# Nanobody variants against a sigma-70 region 2 domain protein

The target is an RNA polymerase sigma-70 region 2 domain-containing protein from unclassified Actinomycetota.

Target sequence: MTPTAPRPTLATRPQVGDGSPEAFDEAFKTLLRTWHHYEVLRALGAPQDTVSAAQGALERARGEVIRHRLMPMS

Starting nanobody, numbered sequentially: EVQLLESGGGLVQPGGSLRLSCAASGRTSDLLSMGWFRQAPGKGREFVATISWLFGSTYYGDSVKGRFTISRDNSKNTAYLQMNSLRAEDTAVYYCAAVDRRAVKSSSPSEGKYWGQGTQVTVSS

The two are predicted to dock like this:
Amino acid sequence: MTPTAPRPTLATRPQVGDGSPEAFDEAFKTLLRTWHHYEVLRALGAPQDTVSAAQGALERARGEVIRHRLMPMS
Amino acid sequence: EVQLLESGGGLVQPGGSLRLSCAASGRTSDLLSMGWFRQAPGKGREFVATISWLFGSTYYGDSVKGRFTISRDNSKNTAYLQMNSLRAEDTAVYYCAAVDRRAVKSSSPSEGKYWGQGTQVTVSS
């Protein structure tokens, strides 16, 4: 049984650089949606390949939040 | 508890369309998501689609992307699955499923999930 993924919170919004707050907000919303989807599939006992695909999407969304937090200076 | 009432199945020709409905009743204030899974004879259960009550976001299994659309009635606890361009391989029993906050909130996987009785969809010439 896969453990419940950590619940993201608004308190994790970064304060680094002068990156786009709108881009970070969209990345964080995507993280919440993919986390929600993963947890729903896990709760319903979806087939493992379906759960694994949702988990991969969640991990990619987590990476996008991190990327926007460290967005390169232009 | 939550009860799911399914409707809309039937027999249709290849290339045709059907619309499935799933209405939730009972303690629905904590619903998080509704969706469909399907099971063809001799095969395992396959994920078809979900829609989030929280975010409105939709997700689809790879075999149905671009052909099926899940939606909800904002005024009711009802989800709809519009199935277009149907193929013989879409023949299955379609099960509505729902999840409420209890199934996600706690570590217990046994609570807050609900299943309909299933609706037969048959795509045949």

All structures and binding outcomes here are computed rather than measured.

## CDR2 along the target helix

Q: Is S52T/F55Q/S57R likely to make the binder stickier than the reference, meaning the best design so far?

A: No, likely far less sticky. Binder S52 hydrogen-bonds to target H36, which threonine only grazes. The F55 ring lies against target L32, R33 and H36, while glutamine finds no steady partner. R57 brings positive charge beside target R33, probably repelling it. Any of these swaps could contribute.

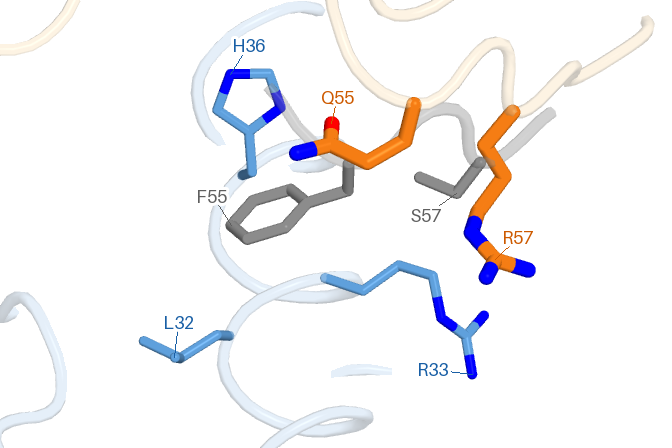
F55Q and S57R near target L32, R33 and H36, with old side chains gray, new ones orange and target residues blue. Here and below, any dashes link polar atoms that lie close in one sampled model; only those that persist from model to model count as bonds in the text.

Q: What is the predicted effect of L54F/S57D/Y59A on binding?

A: Neutral, so the reference stays. Binder D57 forms a salt bridge with target R33, but A59 gives up tyrosine's hydrogen bond to the R33 backbone, and F54 meets target H36 less closely than leucine does. The pose shifts, and gains and losses may cancel.

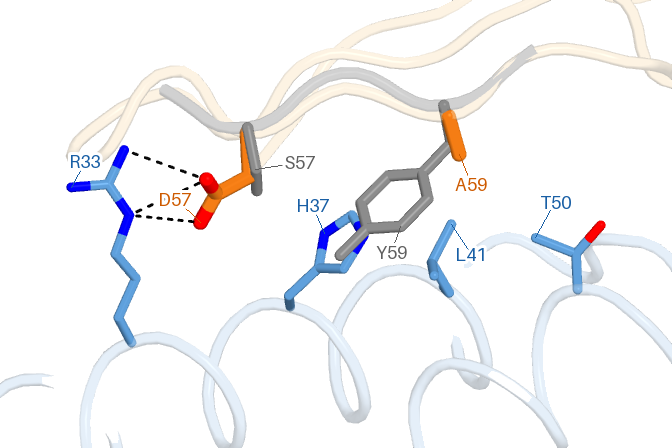
Y59A and S57D near target R33, H37, L41 and T50, with the old binder overlaid on the new pose.

Q: Is the target expected to be bound less tightly after S33A/T50M/Y59F?

A: No, more tightly, and this variant becomes the reference. Binder T50 only brushes target H37, whereas the longer, nonpolar methionine reaches target V40, L41 and L44. Binder F59 loses the hydrogen bond to target R33 but rests against H37 and L41, and binder A33 keeps serine's contact with target V40. The pose shifts. Better burial of the hydrophobic patch is a plausible explanation, though this variant cannot apportion the credit.

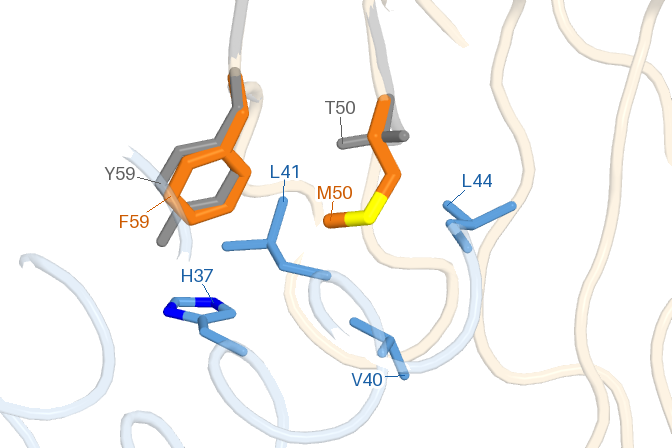
Y59F and T50M near target H37, V40, L41 and L44, with the old binder overlaid on the new pose.

Q: With F55K, would the binder be expected to hold the target more firmly?

A: No, far less firmly. Binder F55 covers target R33 and H36, and with lysine no reliable binding arrangement emerges. Replacing a flat ring with a flexible, positive chain beside an arginine probably both removes packing and adds repulsion.

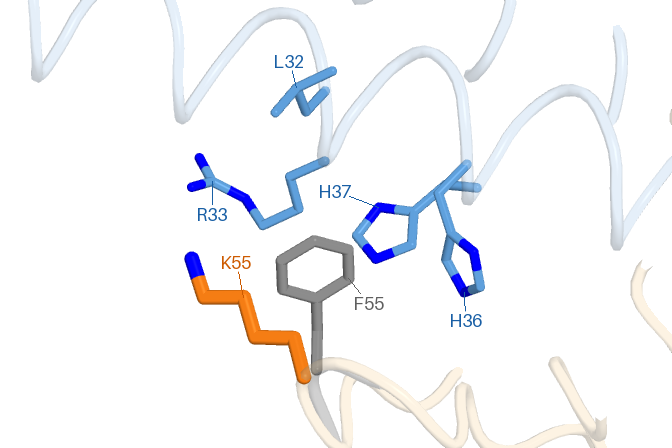
F55K overlaid on the earlier pose, near target L32, R33, H36 and H37.

## The end and middle of the helix

Q: Is the K113Y variant predicted to be a stronger or weaker binder than the reference?

A: Much weaker. Binder K113, in CDR3, lies against target L44 and hydrogen-bonds to the backbone of A43 and L44. With tyrosine, the binder cannot be placed with confidence. A helix ends in exposed carbonyl oxygens, which probably suit lysine's long reach and positive tip.

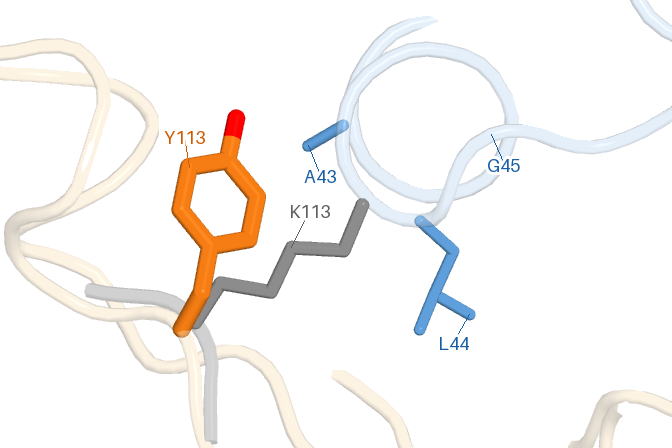
K113Y overlaid on the earlier pose, near target A43, L44 and G45.

Q: Would the S52E variant be expected to outcompete the reference for the target?

A: No, plausibly it would lose. Glutamate keeps serine's hydrogen bond to target H36, adds one to H37 and touches V40. However, binder V99 loses target V40, and binder K113 loses its bond to target A43. The larger, charged side chain may crowd the site or be costly to bury.

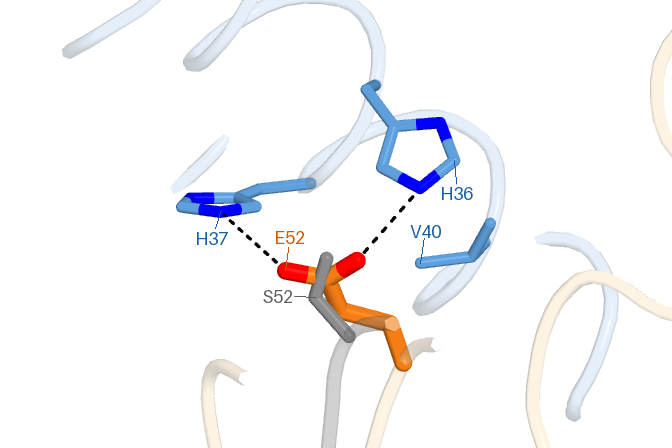
S52E beside target H36, H37 and V40.

Q: Is M50T likely to make the binder stickier toward the target?

A: No, likely far less sticky. Restoring threonine removes methionine's contacts with target V40, L41 and L44, leaving only a light touch on H37. Some starting contacts return, including a hydrogen bond from binder R45 to the target G45 backbone, but apparently cannot compensate. This single swap shows that M50 matters to the modelled reference.

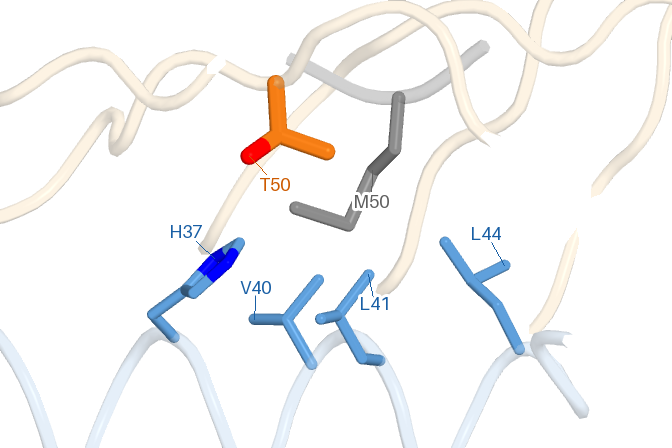
M50T beside target H37, V40, L41 and L44.

Q: What effect is W53L predicted to have on binding?

A: Positive, and the swap joins the reference. Neither tryptophan nor leucine at binder position 53 touches the target steadily, and binder L32 even loses its contact with target H36. The contacts do not explain the gain, though an indirect effect on the shape of CDR2 is possible.

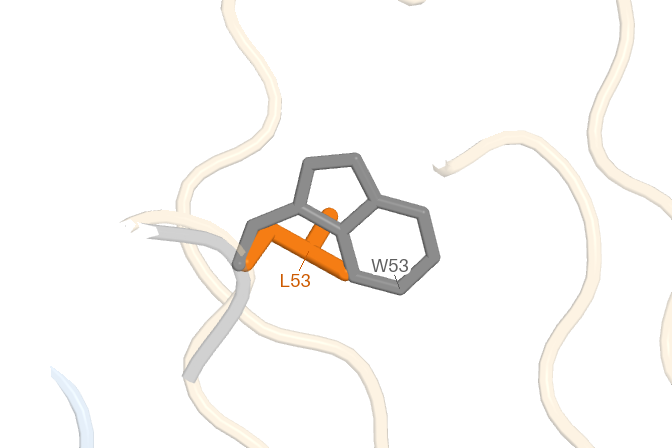
W53L, with no target residue close enough to be drawn.

## CDR2 and CDR3 across the helix face

Q: Is the target predicted to be bound less tightly after L54I/F55W/S57N?

A: Yes, less tightly. Binder I54 still meets target H36, and W55 extends the ring's coverage from target R33 and H36 to L32. Binder N57 touches target H37 but lacks the hydrogen bond that serine makes to it in the reference. That loss may matter, but so may the altered shapes at 54 and 55.

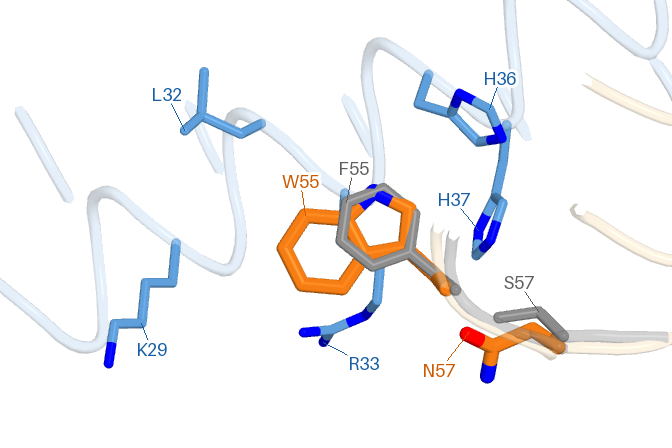
F55W and S57N near target K29, L32, R33, H36 and H37.

Q: Given L54Y/F59Y/V99F, should we expect a firmer hold on the target?

A: No, a far looser one, with no dependable pose. In the reference, binder L54 meets target H36, binder F59 meets target H37 and L41, and binder V99 sits against target V40, A43 and L44. Every swap adds bulk, so crowding is plausible, but none is isolated.

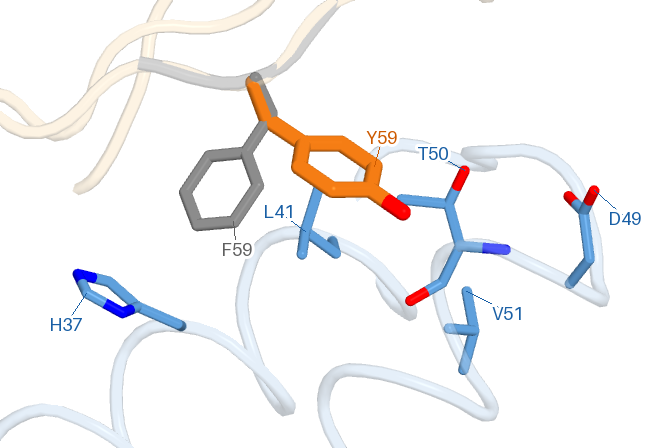
F59Y overlaid on the earlier pose, near target H37, L41, D49, T50 and V51.

Q: Is the M50Q/F59Y/V104N variant a stronger or weaker predicted binder than the reference?

A: Weaker. Binder Q50 hydrogen-bonds to target H37, binder Y59 to the target R33 backbone, and binder N104 to target E39. But the pose shifts, position 50 loses target L41 and L44, position 59 loses L41, and position 104 loses its backbone bond to target R42. The new polar contacts seem a poor exchange for hydrophobic coverage.

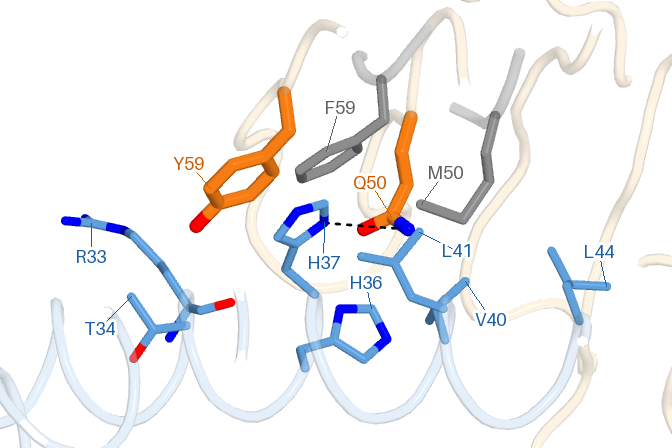
M50Q and F59Y near target R33, H37, V40, L41 and L44.

Q: Would the F55D/S57N/V104N variant be likely to outcompete the reference?

A: No, plausibly it would lose badly, and its placement is uncertain. The swaps remove the binder's ring over target R33 and H36, the serine bonded to target H37 and the valine against target E39. Aspartate could in principle pair with R33, but the result fits the earlier signs that position 55 needs a ring, without isolating that cause.

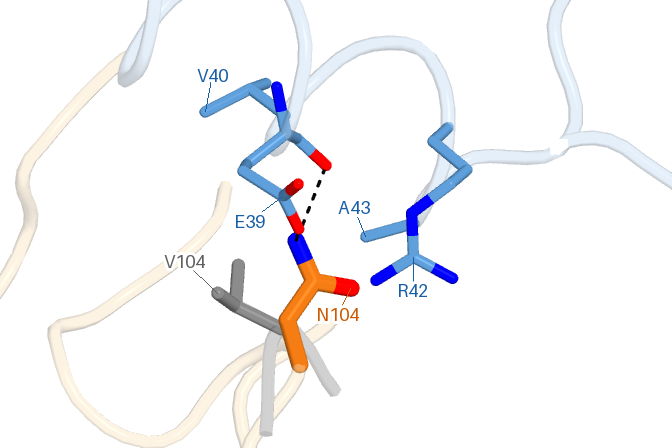
V104N near target E39, V40, R42 and A43.

Q: Is M50L/V104P/K113Y likely to make the binder stickier?

A: No, likely far less sticky, with no trustworthy pose. Binder L50 is hydrophobic but shorter than the methionine spanning target V40, L41 and L44. Proline constrains the binder backbone where V104 bonds to target R42. Since K113Y alone already causes a large predicted loss, the other swaps cannot be judged here.

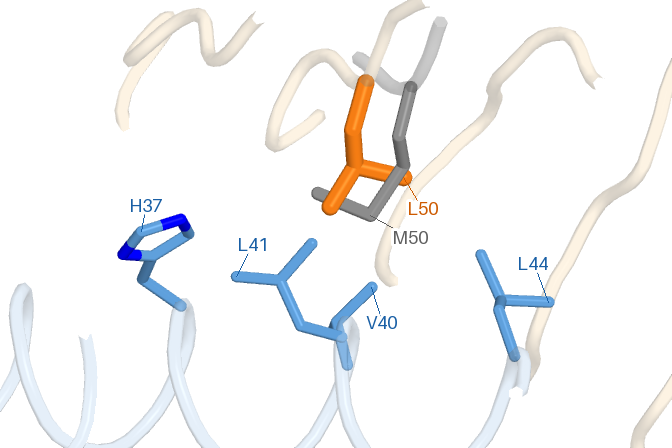
M50L near target H37, V40, L41 and L44.

Q: What is the expected effect of V104Y on binding?

A: Neutral, and the swap is not kept. Tyrosine retains valine's contact with target E39, reaches W35 and hydrogen-bonds to H36. The backbone bond to target R42 passes from binder position 104 to A103. There seems to be room for a ring, but no clear reward.

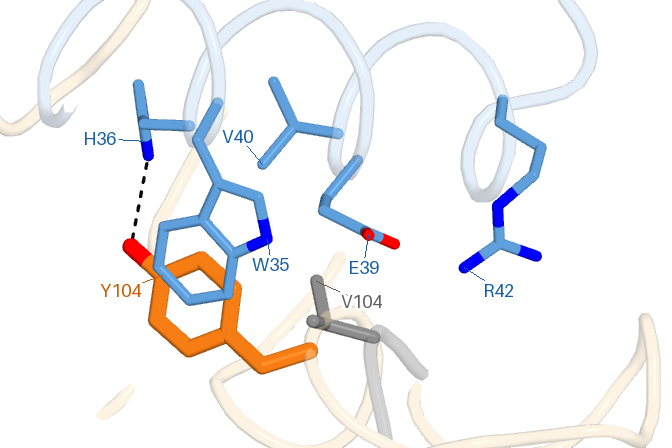
V104Y beside target W35, H36, E39, V40 and R42.

## Around target H36 and L44

Q: Is the target expected to be bound less tightly after S52N?

A: Yes, far less tightly. Asparagine preserves the hydrogen bond to target H36, yet binder S57 no longer lies against target H37, and binder V99 loses target V40. Glutamate disturbs V99 too, which suggests that position 52 needs serine's small size as well as a hydrogen bond.

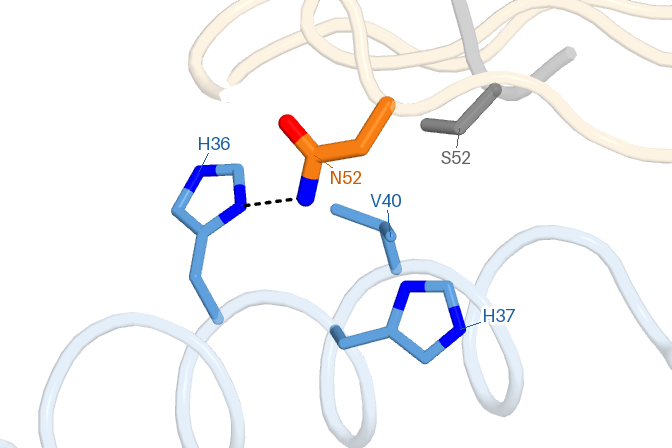
S52N beside target H36, H37 and V40.

Q: With L54I/A97L/A103M, would the modelled binder hold the target more firmly?

A: No, far less firmly, and in a different pose. Binder I54 loses target H36. The binder's alanines at 97 and 103 only skim target L44 and R42/A43, respectively, whereas L97 lands on target F28 and M103 on target K29 and L32. The bulkier CDR3 may not fit the original site.

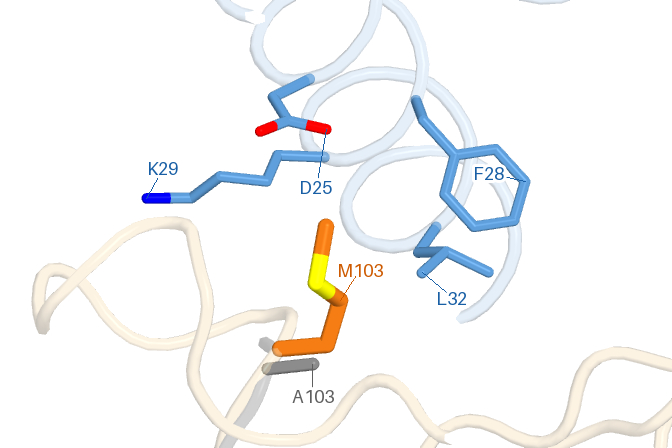
A103M near target D25, F28, K29 and L32, with the old binder overlaid on the new pose.

Q: Is the K113T variant predicted to bind more strongly or more weakly than the reference?

A: Far more weakly, with no convincing pose. Binder K113 lies along target L44 and hydrogen-bonds to its backbone. Threonine is short and, like tyrosine, uncharged, so both results suggest that a hydroxyl cannot stand in for lysine's tip.

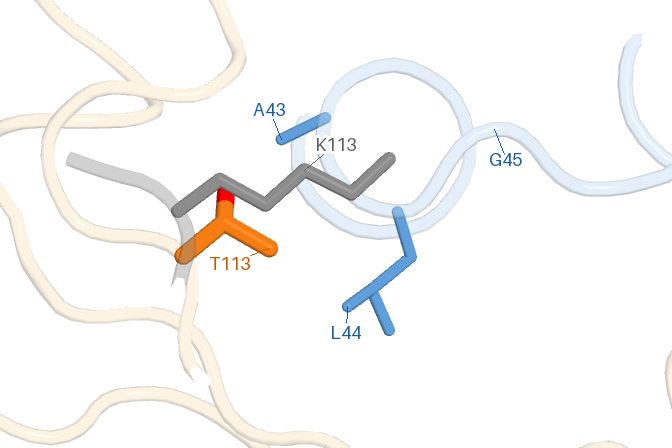
K113T near target A43, L44 and G45.

Q: Would the L54F/F55W/F59Y variant be expected to outcompete the reference?

A: No, plausibly it would lose by a wide margin. Binder W55 adds target H37 to its contacts with R33 and H36, and binder Y59 gains a hydrogen bond to target H37 while keeping L41. Binder F54, however, loses target H36. Neighboring larger rings may fit poorly, but the contacts hardly explain so large a drop.

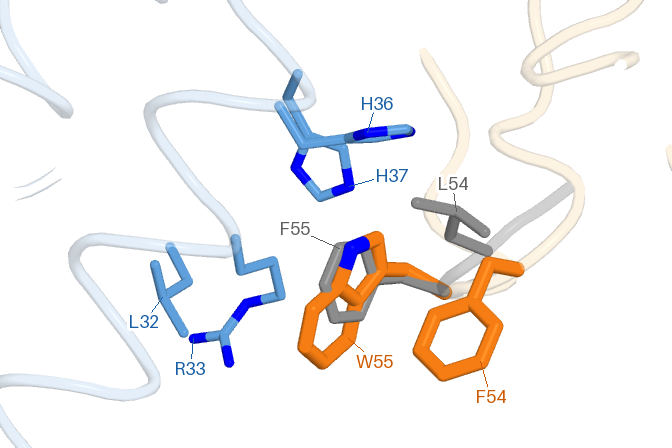
F55W and L54F near target L32, R33, H36 and H37.

## What this target wants

The best design carries S33A/T50M/W53L/Y59F. It is predicted to bind far better than the start, with a confidently modelled interface.

Final sequence: EVQLLESGGGLVQPGGSLRLSCAASGRTSDLLAMGWFRQAPGKGREFVAMISLLFGSTFYGDSVKGRFTISRDNSKNTAYLQMNSLRAEDTAVYYCAAVDRRAVKSSSPSEGKYWGQGTQVTVSS

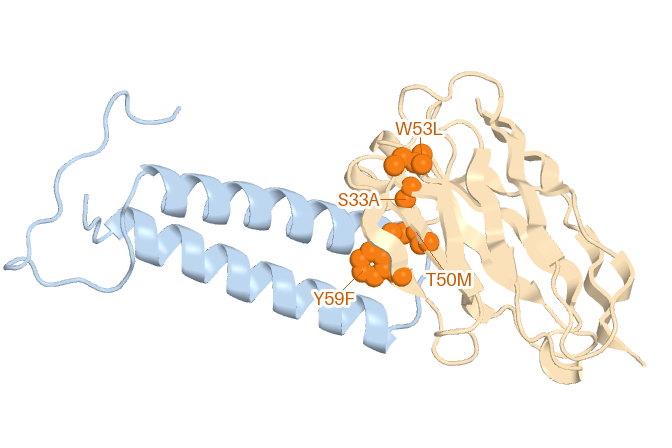
The final complex, with the target pale blue, the binder pale orange and side chains that differ from the start as orange spheres.

The predictions favor nonpolar coverage of target V40, L41 and L44, centered on binder M50 and surrounded by binder L32, A33, F37, F59 and V99. Along the helix, they favor a small serine at binder 52 bonding to target H36, and phenylalanine at binder 55 over target R33 and H36. Binder L54 and S57 contact target H36 and H37, respectively, though neither is tested alone. At the helix end, binder 113 prefers lysine against the target L44 backbone. Away from the contacts, binder 53 prefers leucine to tryptophan for unclear reasons, while binder 104 accepts valine or tyrosine.

The predictions argue against positive charge near target R33, larger residues at binder 52, polar residues at binder 50 and replacing binder K113. Extra hydrogen bonds bring no predicted gain here when hydrophobic contacts are lost with them.